The target is the 16S rRNA (guanine(966)-N(2))-methyltransferase RsmD from unclassified Deltaproteobacteria.

Target sequence: MRVIAGRFKKTKLVAPKTFSTRPVLDQVKEAIFNILFNISDMQVLDLFAGSGSMGIEALSRDAAHCTFVENGKLALKAISENIAKCSLQPENLVIPTSVQSAITQLEKKKKSFDLIFVDPPYLKNLLNPTLAKLAKSSLIHEESIIVAEHHPKEPIEADKLGLVLTDERRYGQTLISFLALCPQKEEDV

Starting binder: NPLEGLDIYIVVKGKKIPVPPEHKPEAYRFLMHALRATRSPEYAEEYRKNLRDALLALQEMRRRLQ

Folding the sequences together gives this model.
Amino acid sequence: MRVIAGRFKKTKLVAPKTFSTRPVLDQVKEAIFNILFNISDMQVLDLFAGSGSMGIEALSRDAAHCTFVENGKLALKAISENIAKCSLQPENLVIPTSVQSAITQLEKKKKSFDLIFVDPPYLKNLLNPTLAKLAKSSLIHEESIIVAEHHPKEPIEADKLGLVLTDERRYGQTLISFLALCPQKEEDV
Amino acid sequence: NPLEGLDIYIVVKGKKIPVPPEHKPEAYRFLMHALRATRSPEYAEEYRKNLRDALLALQEMRRRLQ
């Protein structure tokens, strides 16, 4: 697992020392960022961050900021090592709590994000509840892009969540879904 | 034609050329990514309006194809 492009390209990233999660393939990460194209100056939120691979790639490609949310001890160790490899200070970027708690905390701080990665553990019924909380939160806005990585057996209920599915790609047992807030219709204006 | 009224155009030398109905779903997907790539602080209001219009059209298209 490595940083593919940008300021930190070719930096090797350590994975969490756990066998319960699969590493994100460099091919899948490359495809996601090719679709995103230009993320310069974006505020990024990396939920269920794992090793921080997605958020670190965004920073390498000139995102303005990334907040990492992760609760696992081994994953937090991996994030800190990977951030340090990029000469960044992890204490300013990492929220070591549950995603549900982090969303509430970030709302109280009046934070908002342009790009949100959502990569929960597969088949644990975490995906749609997280998207529901995000869609109702002040963390995202009309221009925000949500990128969700999930298993085909755990489909996204976009219509019920007030989200629009703008693209979906499949790489083996992995779905990558791109989502946006559903705008309100302006029937009288 | 279930996608009637959900028009999308390709502009060539200032002329609008409509995308045929059988290609509208893929064209809207491409349009979303292409539109976001043109995001600019200088034209932020126009970008937001175009993004909103594209999202509403895409949502309506997906509803019709259910």
């Amino acid at each position: 697992m490595r940083v593919i492009a940008g300021r930190f390209k070719k930096t090797k990233l350590v994975a969490p020392k756990t066998f319960s999660t699969r590493p994100v393939l460099d091919q899948v990460k490359e495809a996601i960022f090719n679709i995103l194209f230009n993320i310069s100056d974006m505020q990024v939120l990396d939920l269920f961050a794992g090793s921080g691979s997605m958020g670190i790639e965004a920073l390498s490609r000139d995102a303005a900021h990334c907040t990492f949310v992760e609760n696992g001890k081994l994953a937090l160790k991996a994030i800190s090592e990977n951030i340090a490899k990029c000469s960044l200070q992890p204490e300013n970027l990492v929220i070591p709590t549950s995603v549900q708690s982090a969303i509430t905390q970030l709302e109280k701080k009046k934070k908002s994000f342009d790009l949100i990665f959502v990569d929960p553990p597969y088949l644990k019924n975490l995906l749609n509840p997280t998207l529901a909380k995000l869609a109702k939160s002040s963390l995202i806005h009309e221009e925000s892009i949500i990128v969700a990585e999930h298993h085909p057996k755990e489909p996204i209920e976009a219509d019920k969540l007030g989200l629009v599915l703008t693209d979906e790609r499949r790489y083996g047992q992995t779905l990558i879904s791109f989502l946006a807030l559903c705008p309100q219709k302006e029937e009288d204006v | 034609n279930p996608l009637e009224g959900l028009d999308i155009y390709i502009v060539v030398k200032g002329k609008k050329i409509p995308v045929p109905p059988e290609h509208k779903p893929e064209a809207y997907r491409f349009l979303m990514h292409a539109l976001r790539a043109t995001r600019s602080p200088e034209y932020a209001e126009e970008y937001r309006k175009n993004l909103r219009d594209a999202l509403l059209a895409l949502q309506e298209m997906r509803r019709r194809l259910q």

All structures and binding outcomes here are computed, and none has been checked by experiment.

## Mutant 1: L58F/Q66R

Leu58, in the binder's second helix, rests on the target's Val164 and Thr166, while the terminal Gln66 hydrogen-bonds to the target's Asp159. In the L58F/Q66R mutant, predicted binding is far weaker than in the parent sequence, the best design so far. No reliable pose emerges. A rigid ring may fit poorly against the target's strand, but either swap could be responsible.

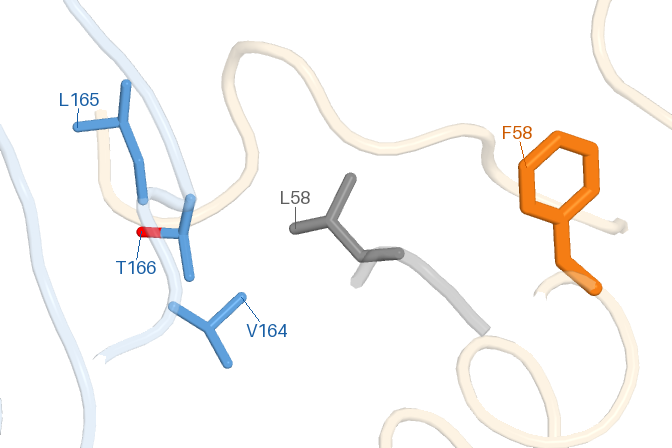
L58F on the parent's pose near target Val164 and Thr166, with the old side chain gray, the new one orange and target residues blue. Dashes in these pictures mark polar contacts in a single prediction; the text goes by what most predictions agree on, which may be fewer bonds.

## Mutant 2: K24F/L55A

Lys24, in the first helix, has no lasting target contact. Leu55, in the second, covers the target's Val164, Ala180 and Pro183. If K24F/L55A is introduced, binding is predicted to improve greatly, and this becomes the parent sequence.

Phe24 also stays clear of the target, Ala55 keeps only Pro183, and the binder shifts. Its Pro25, Tyr28 and Arg29 now lie against the target's Asp167, Thr166 and Ile35 respectively, replacing packing by its Arg29, Met32 and His33 on those same residues. A smaller residue at 55 plausibly lets the helices settle better, though Phe24 may contribute indirectly.

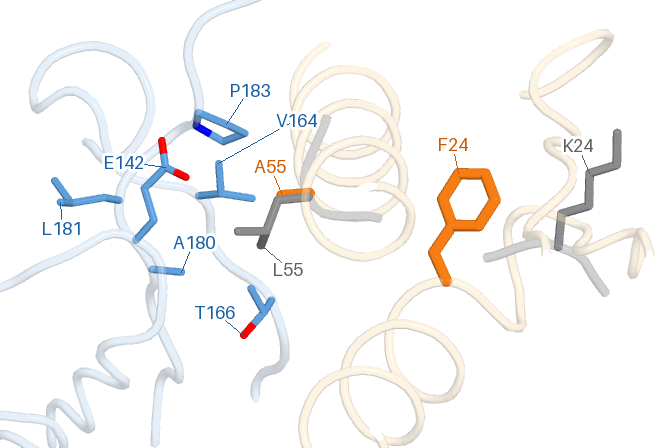
L55A and K24F with target Val164, Ala180 and Pro183.

## Mutant 3: Q59N/R63Y

On the second helix, Gln59 hydrogen-bonds to the target's Asp159 and touches its Val164, while Arg63 forms a salt bridge with the same aspartate. Once Q59N/R63Y is in the sequence, expected affinity is much lower, and the binder's placement becomes uncertain. Asparagine has less reach and tyrosine no charge, so both links to Asp159 may suffer.

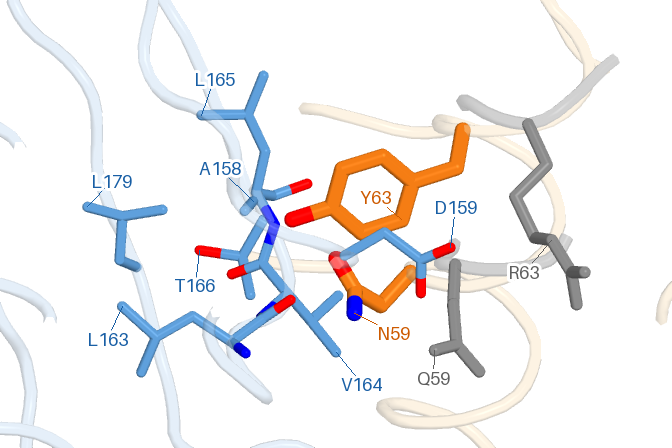
Q59N and R63Y on the parent's pose near target Asp159 and Val164.

## Mutant 4: K13G/Q59R

Lys13 sits in a binder loop without a stable target contact, and Gln59 meets the target's Asp159 and Val164. The K13G/Q59R mutant is predicted to bind far less well than the parent sequence. It has no dependable docking position, so contacts cannot explain the drop. Glycine might loosen the loop and disturb the fold.

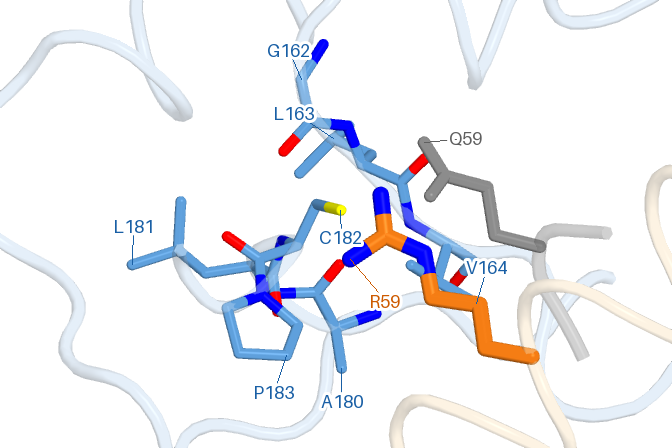
Q59R on the parent's pose near target Val164 and Cys182.

## Mutant 5: V11A/Q66R

Neither Val11, in the binder's first strand, nor Gln66 steadily touches the target in the current parent. With V11A/Q66R introduced, modelled binding weakens sharply and the pose is unresolved. Trimming valine could undermine the fold, although Q66R has now appeared in both this loss and mutant 1.

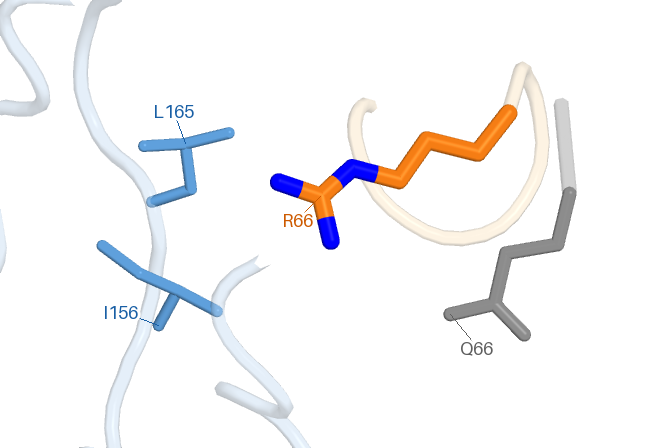
Q66R on the parent's pose near target Ile156 and Leu165.

## Mutant 6: M32R/R48Y

Met32, on the first helix, lies against the target's Glu143 and Ile145. Arg48, on the second, pairs with that glutamate's charge. Once M32R/R48Y is present, predicted affinity is far lower, with no convincing complex. Tyrosine cannot keep the salt bridge, and arginine may be too polar beside Ile145.

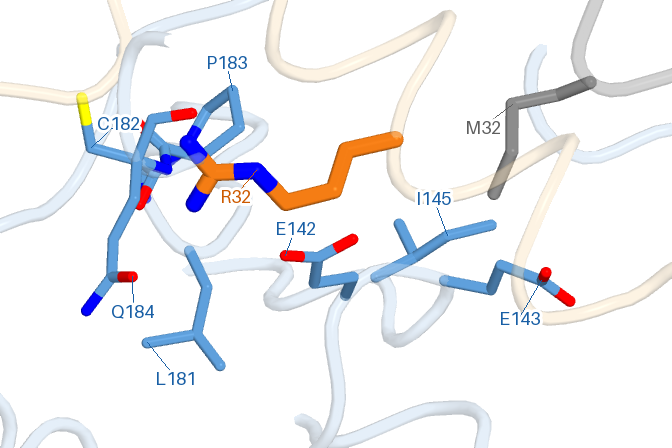
M32R on the parent's pose near target Glu143 and Ile145.

## Mutant 7: R29Q/R63S

The binder's Arg29 touches the target's Ile35 and forms a salt bridge with its Asp167, close to the like-charged target Arg169. Binder Arg63 pairs with target Asp159. In the R29Q/R63S mutant, computed binding is much weaker than in the parent sequence, and no clear binding mode remains. Losing a salt bridge on each helix probably outweighs any relief from repulsion.

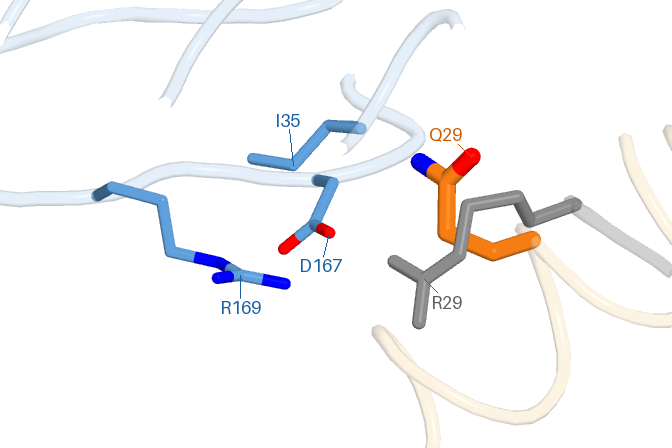
R29Q on the parent's pose near target Ile35, Asp167 and Arg169.

## Mutant 8: Y28F/R36L

On the first helix, Tyr28 leans on the target's Thr166. Arg36 hydrogen-bonds to the target backbone at Asn38 and Ser40 and touches its Met42. If Y28F/R36L is introduced, binding is expected to weaken severely. The model cannot place the binder with certainty. Phenylalanine keeps the ring, whereas leucine's side chain cannot donate hydrogen bonds, making R36L the likelier cause.

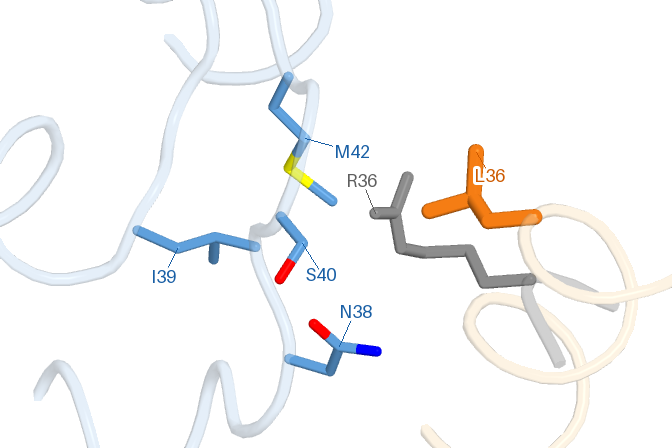
R36L with target Asn38, Ser40 and Met42.

## Mutant 9: P25L/Y28E

Early in the first helix, Pro25 and Tyr28 rest on the target's Asp167 and Thr166. With P25L/Y28E in the sequence, predicted affinity falls steeply and no trustworthy pose appears. Glutamate trades a broad ring for a negative charge near an acidic stretch, and leucine may not fit proline's space.

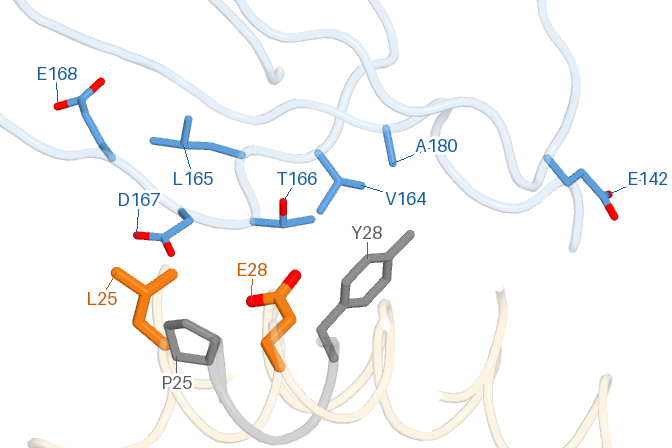
Y28E and P25L with target Thr166, Asp167 and Glu168.

## Mutant 10: P25S/Q59R

The binder's Pro25 touches target Asp167, while its Gln59 reaches target Asp159 and Val164. The P25S/Q59R mutant has far weaker predicted binding than the parent sequence, and its position on the target is doubtful. Serine gives up proline's rigidity and nonpolar surface, which may unsettle the start of the helix.

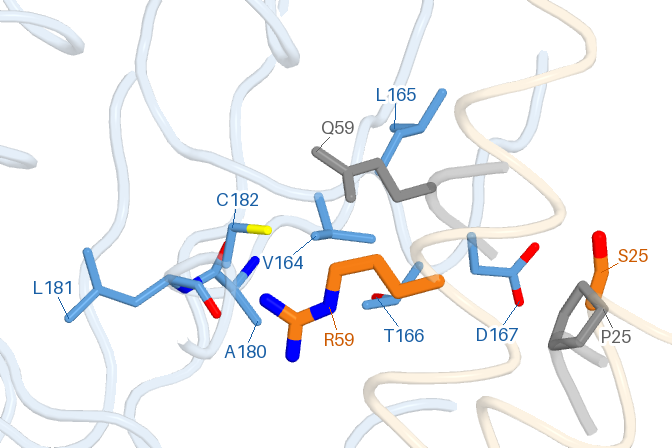
Q59R and P25S on the parent's pose near target Val164 and Asp167.

## Mutant 11: P25N/R29Y

The binder's Pro25 and Arg29 both engage the target's Asp167, by packing and by charge, and Arg29 also touches target Ile35. If P25N/R29Y is introduced, computed binding deteriorates greatly, leaving no well-defined arrangement. Changing both partners of Asp167 probably deprives the first helix of an anchor.

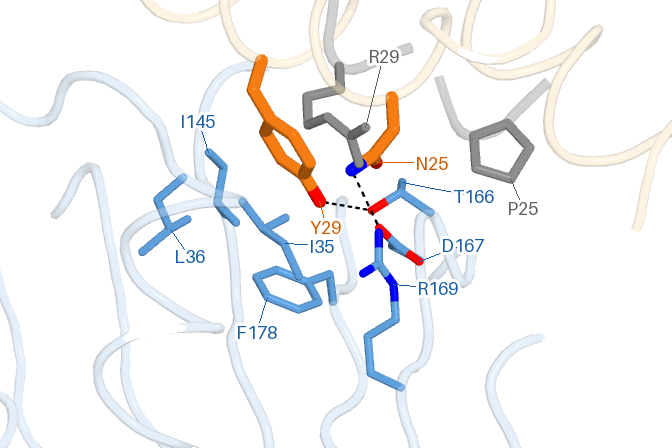
R29Y and P25N with target Ile35, Asp167 and Arg169.

## Mutant 12: R52Y/Q59N

Arg52, on the second helix, forms a salt bridge with the target's Glu142, rests on its Pro183 and hydrogen-bonds to its Gln184 backbone. Binder Gln59 meets target Asp159 and Val164. Once R52Y/Q59N is in place, expected affinity is much lower and the docking is unreliable. Tyrosine cannot reproduce arginine's combination of charge and hydrogen bonding, and asparagine may fall short of Asp159.

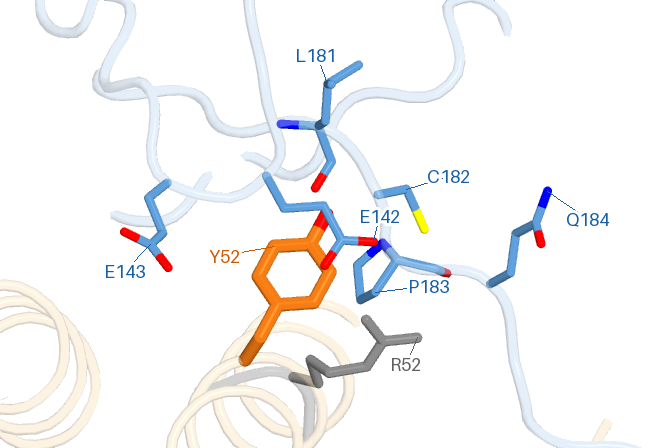
R52Y on the parent's pose near target Glu142, Pro183 and Gln184.

## Mutant 13: R52K/Q59L

The same binder residues change: Arg52, which holds the target's Glu142, Pro183 and Gln184, and Gln59, which meets its Asp159 and Val164. In the R52K/Q59L mutant, modelled binding is far weaker than in the parent sequence.

Lys52 keeps only Glu142. Leu59 gives up Asp159 and covers the target's Val164, Ala180 and Pro183, the patch Leu55 once occupied. The binder shifts, gaining contacts that include a salt bridge from its Arg39 to target Glu143. However, its Met32, Arg36 and Ala55 lose the target's Ile145, Asn38 and Pro183 respectively. Filling this greasy patch may pull the binder away from better contacts, though lysine's lost interactions could matter as much.

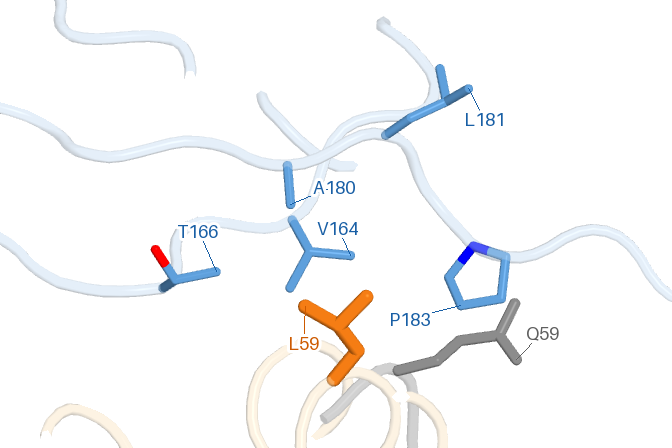
Q59L near target Val164, Ala180 and Pro183, with the old binder laid onto the new pose.

## Mutant 14: P25R/R63I

Binder Pro25 sits against target Asp167, and binder Arg63 pairs with target Asp159. If P25R/R63I is introduced, predicted binding weakens drastically, without a credible pose. Arginine beside an aspartate looks attractive, but proline's compact shape may matter more, and isoleucine forfeits a salt bridge.

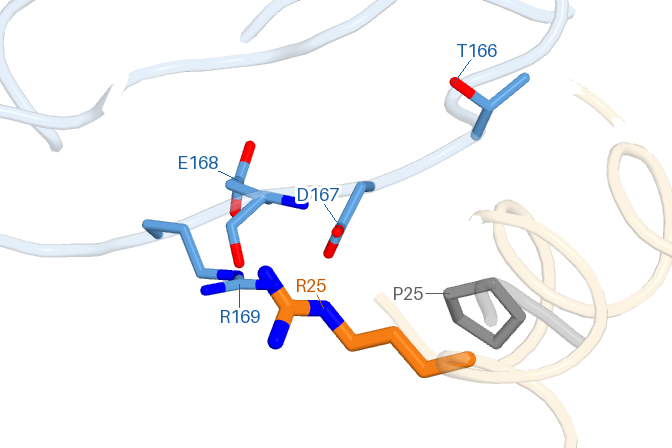
P25R on the parent's pose near target Asp167 and Glu168.

## Mutant 15: A34G/Q59R

Ala34, in the first helix, makes no persistent target contact, while Gln59 touches the target's Asp159 and Val164. Once A34G/Q59R is in the sequence, predicted affinity is higher, and this becomes the parent sequence.

Gly34 remains out of contact. Arg59 turns the hydrogen bond to Asp159 into a salt bridge, keeps Val164 and adds the target's Cys182. Its long arm and charged tip seem suited to a nonpolar surface beside an acid. Q59R also appears in mutants 4 and 10, so either its partners there are harmful or it needs Gly34.

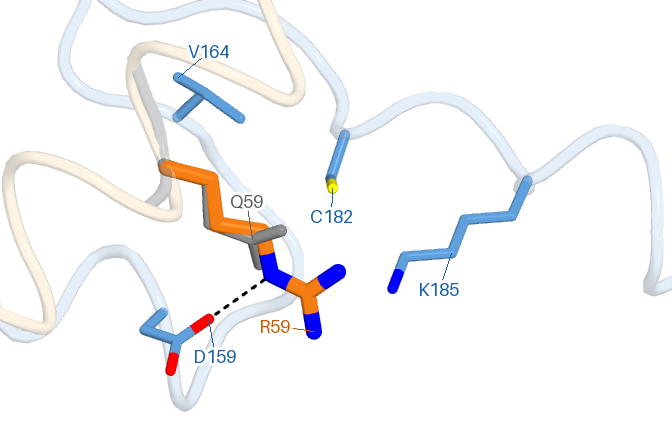
Q59R with target Asp159, Val164 and Cys182.

## Mutant 16: P2L/L56R

Pro2, near the binder's amino terminus, has no regular target contact. Leu56, on the second helix, lies against the target's Pro183 and Lys185. In the P2L/L56R mutant, predicted binding is much weaker than in the parent sequence.

Neither new residue holds the target, and the binder's Arg36 and Arg63 lose their links to target Ser40 and Asp159. Arg56 probably sacrifices nonpolar packing and is repelled by Lys185, though P2L cannot be excluded.

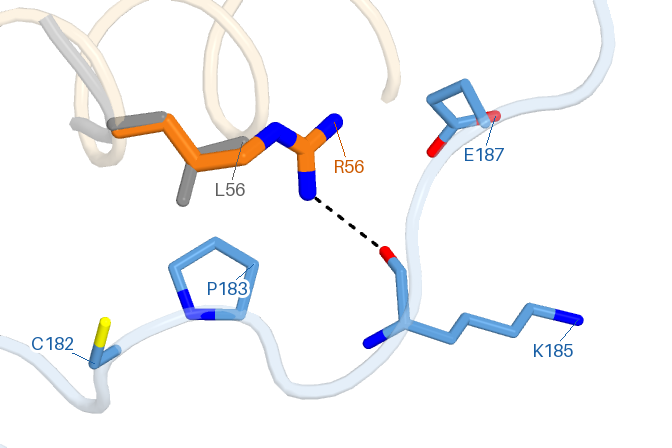
L56R with target Pro183 and Lys185.

## Mutant 17: F24K/A55L

These swaps restore the binder's starting residues at Phe24, which is clear of the target, and Ala55, which touches its Pro183. If F24K/A55L is introduced, binding is expected to weaken greatly, so the parent sequence stays.

Lys24 makes no lasting contact, and Leu55 regains the target's Val164, Ala180 and Pro183. Meanwhile, binder Met32 loses target Ile145, and binder Arg36 loses both backbone hydrogen bonds. This echoes mutant 13 and suggests that leucine on this patch displaces the first helix, although positions 24 and 55 are never tested separately.

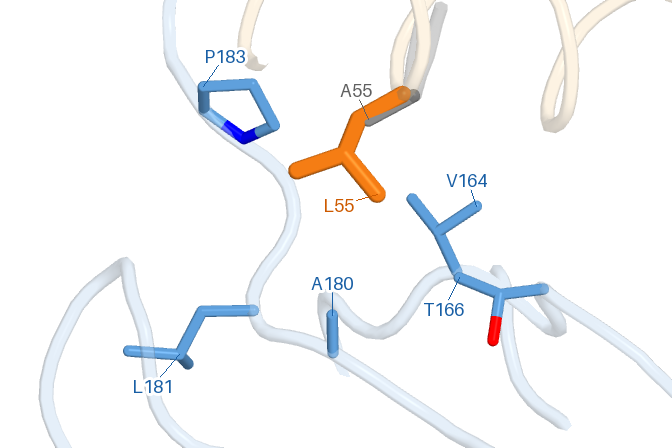
A55L with target Val164, Ala180 and Pro183.

## What the predictions favor

The best design is mutant 15, carrying K24F/A34G/L55A/Q59R. Its interface is confidently modelled, and its predicted binding is far better than the starting binder's.

Final binder: NPLEGLDIYIVVKGKKIPVPPEHFPEAYRFLMHGLRATRSPEYAEEYRKNLRDAALALREMRRRLQ

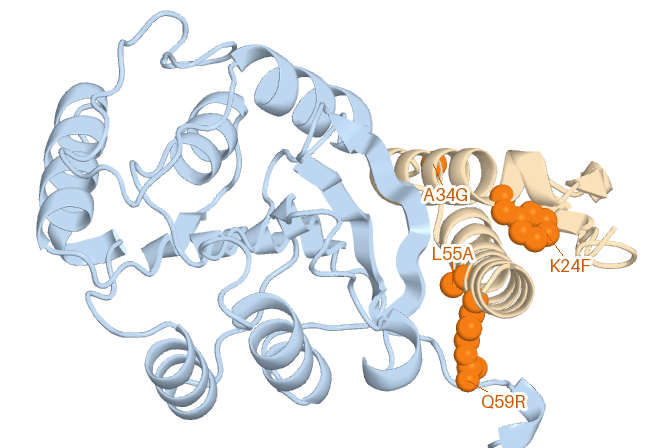
The final complex, with the target pale blue, the binder pale orange and side chains that differ from the start as orange spheres.

The predictions favor two helices presenting long, positive side chains to the target's acids: Arg29 to Asp167, Arg48 to Glu143, Arg52 to Glu142, and Arg59 and Arg63 to Asp159. The binder's Arg36, Arg52 and Arg62 also donate hydrogen bonds to the target backbone, as does its His33.

Between these polar anchors, the favored binder has compact Pro25 on target Asp167, aromatic Tyr28 and aliphatic Leu58 on Thr166, flexible Met32 on Ile145, and small Ala55 beside nonpolar Leu56 on Pro183.

Because every mutant pairs two swaps, lessons about single positions remain inferences. The predictions argue against neutralizing the anchoring arginines, replacing binder Pro25, adding positive charge beside target Lys185, or placing leucine over the target's Val164, Ala180 and Pro183, where extra local packing comes with lost contacts elsewhere.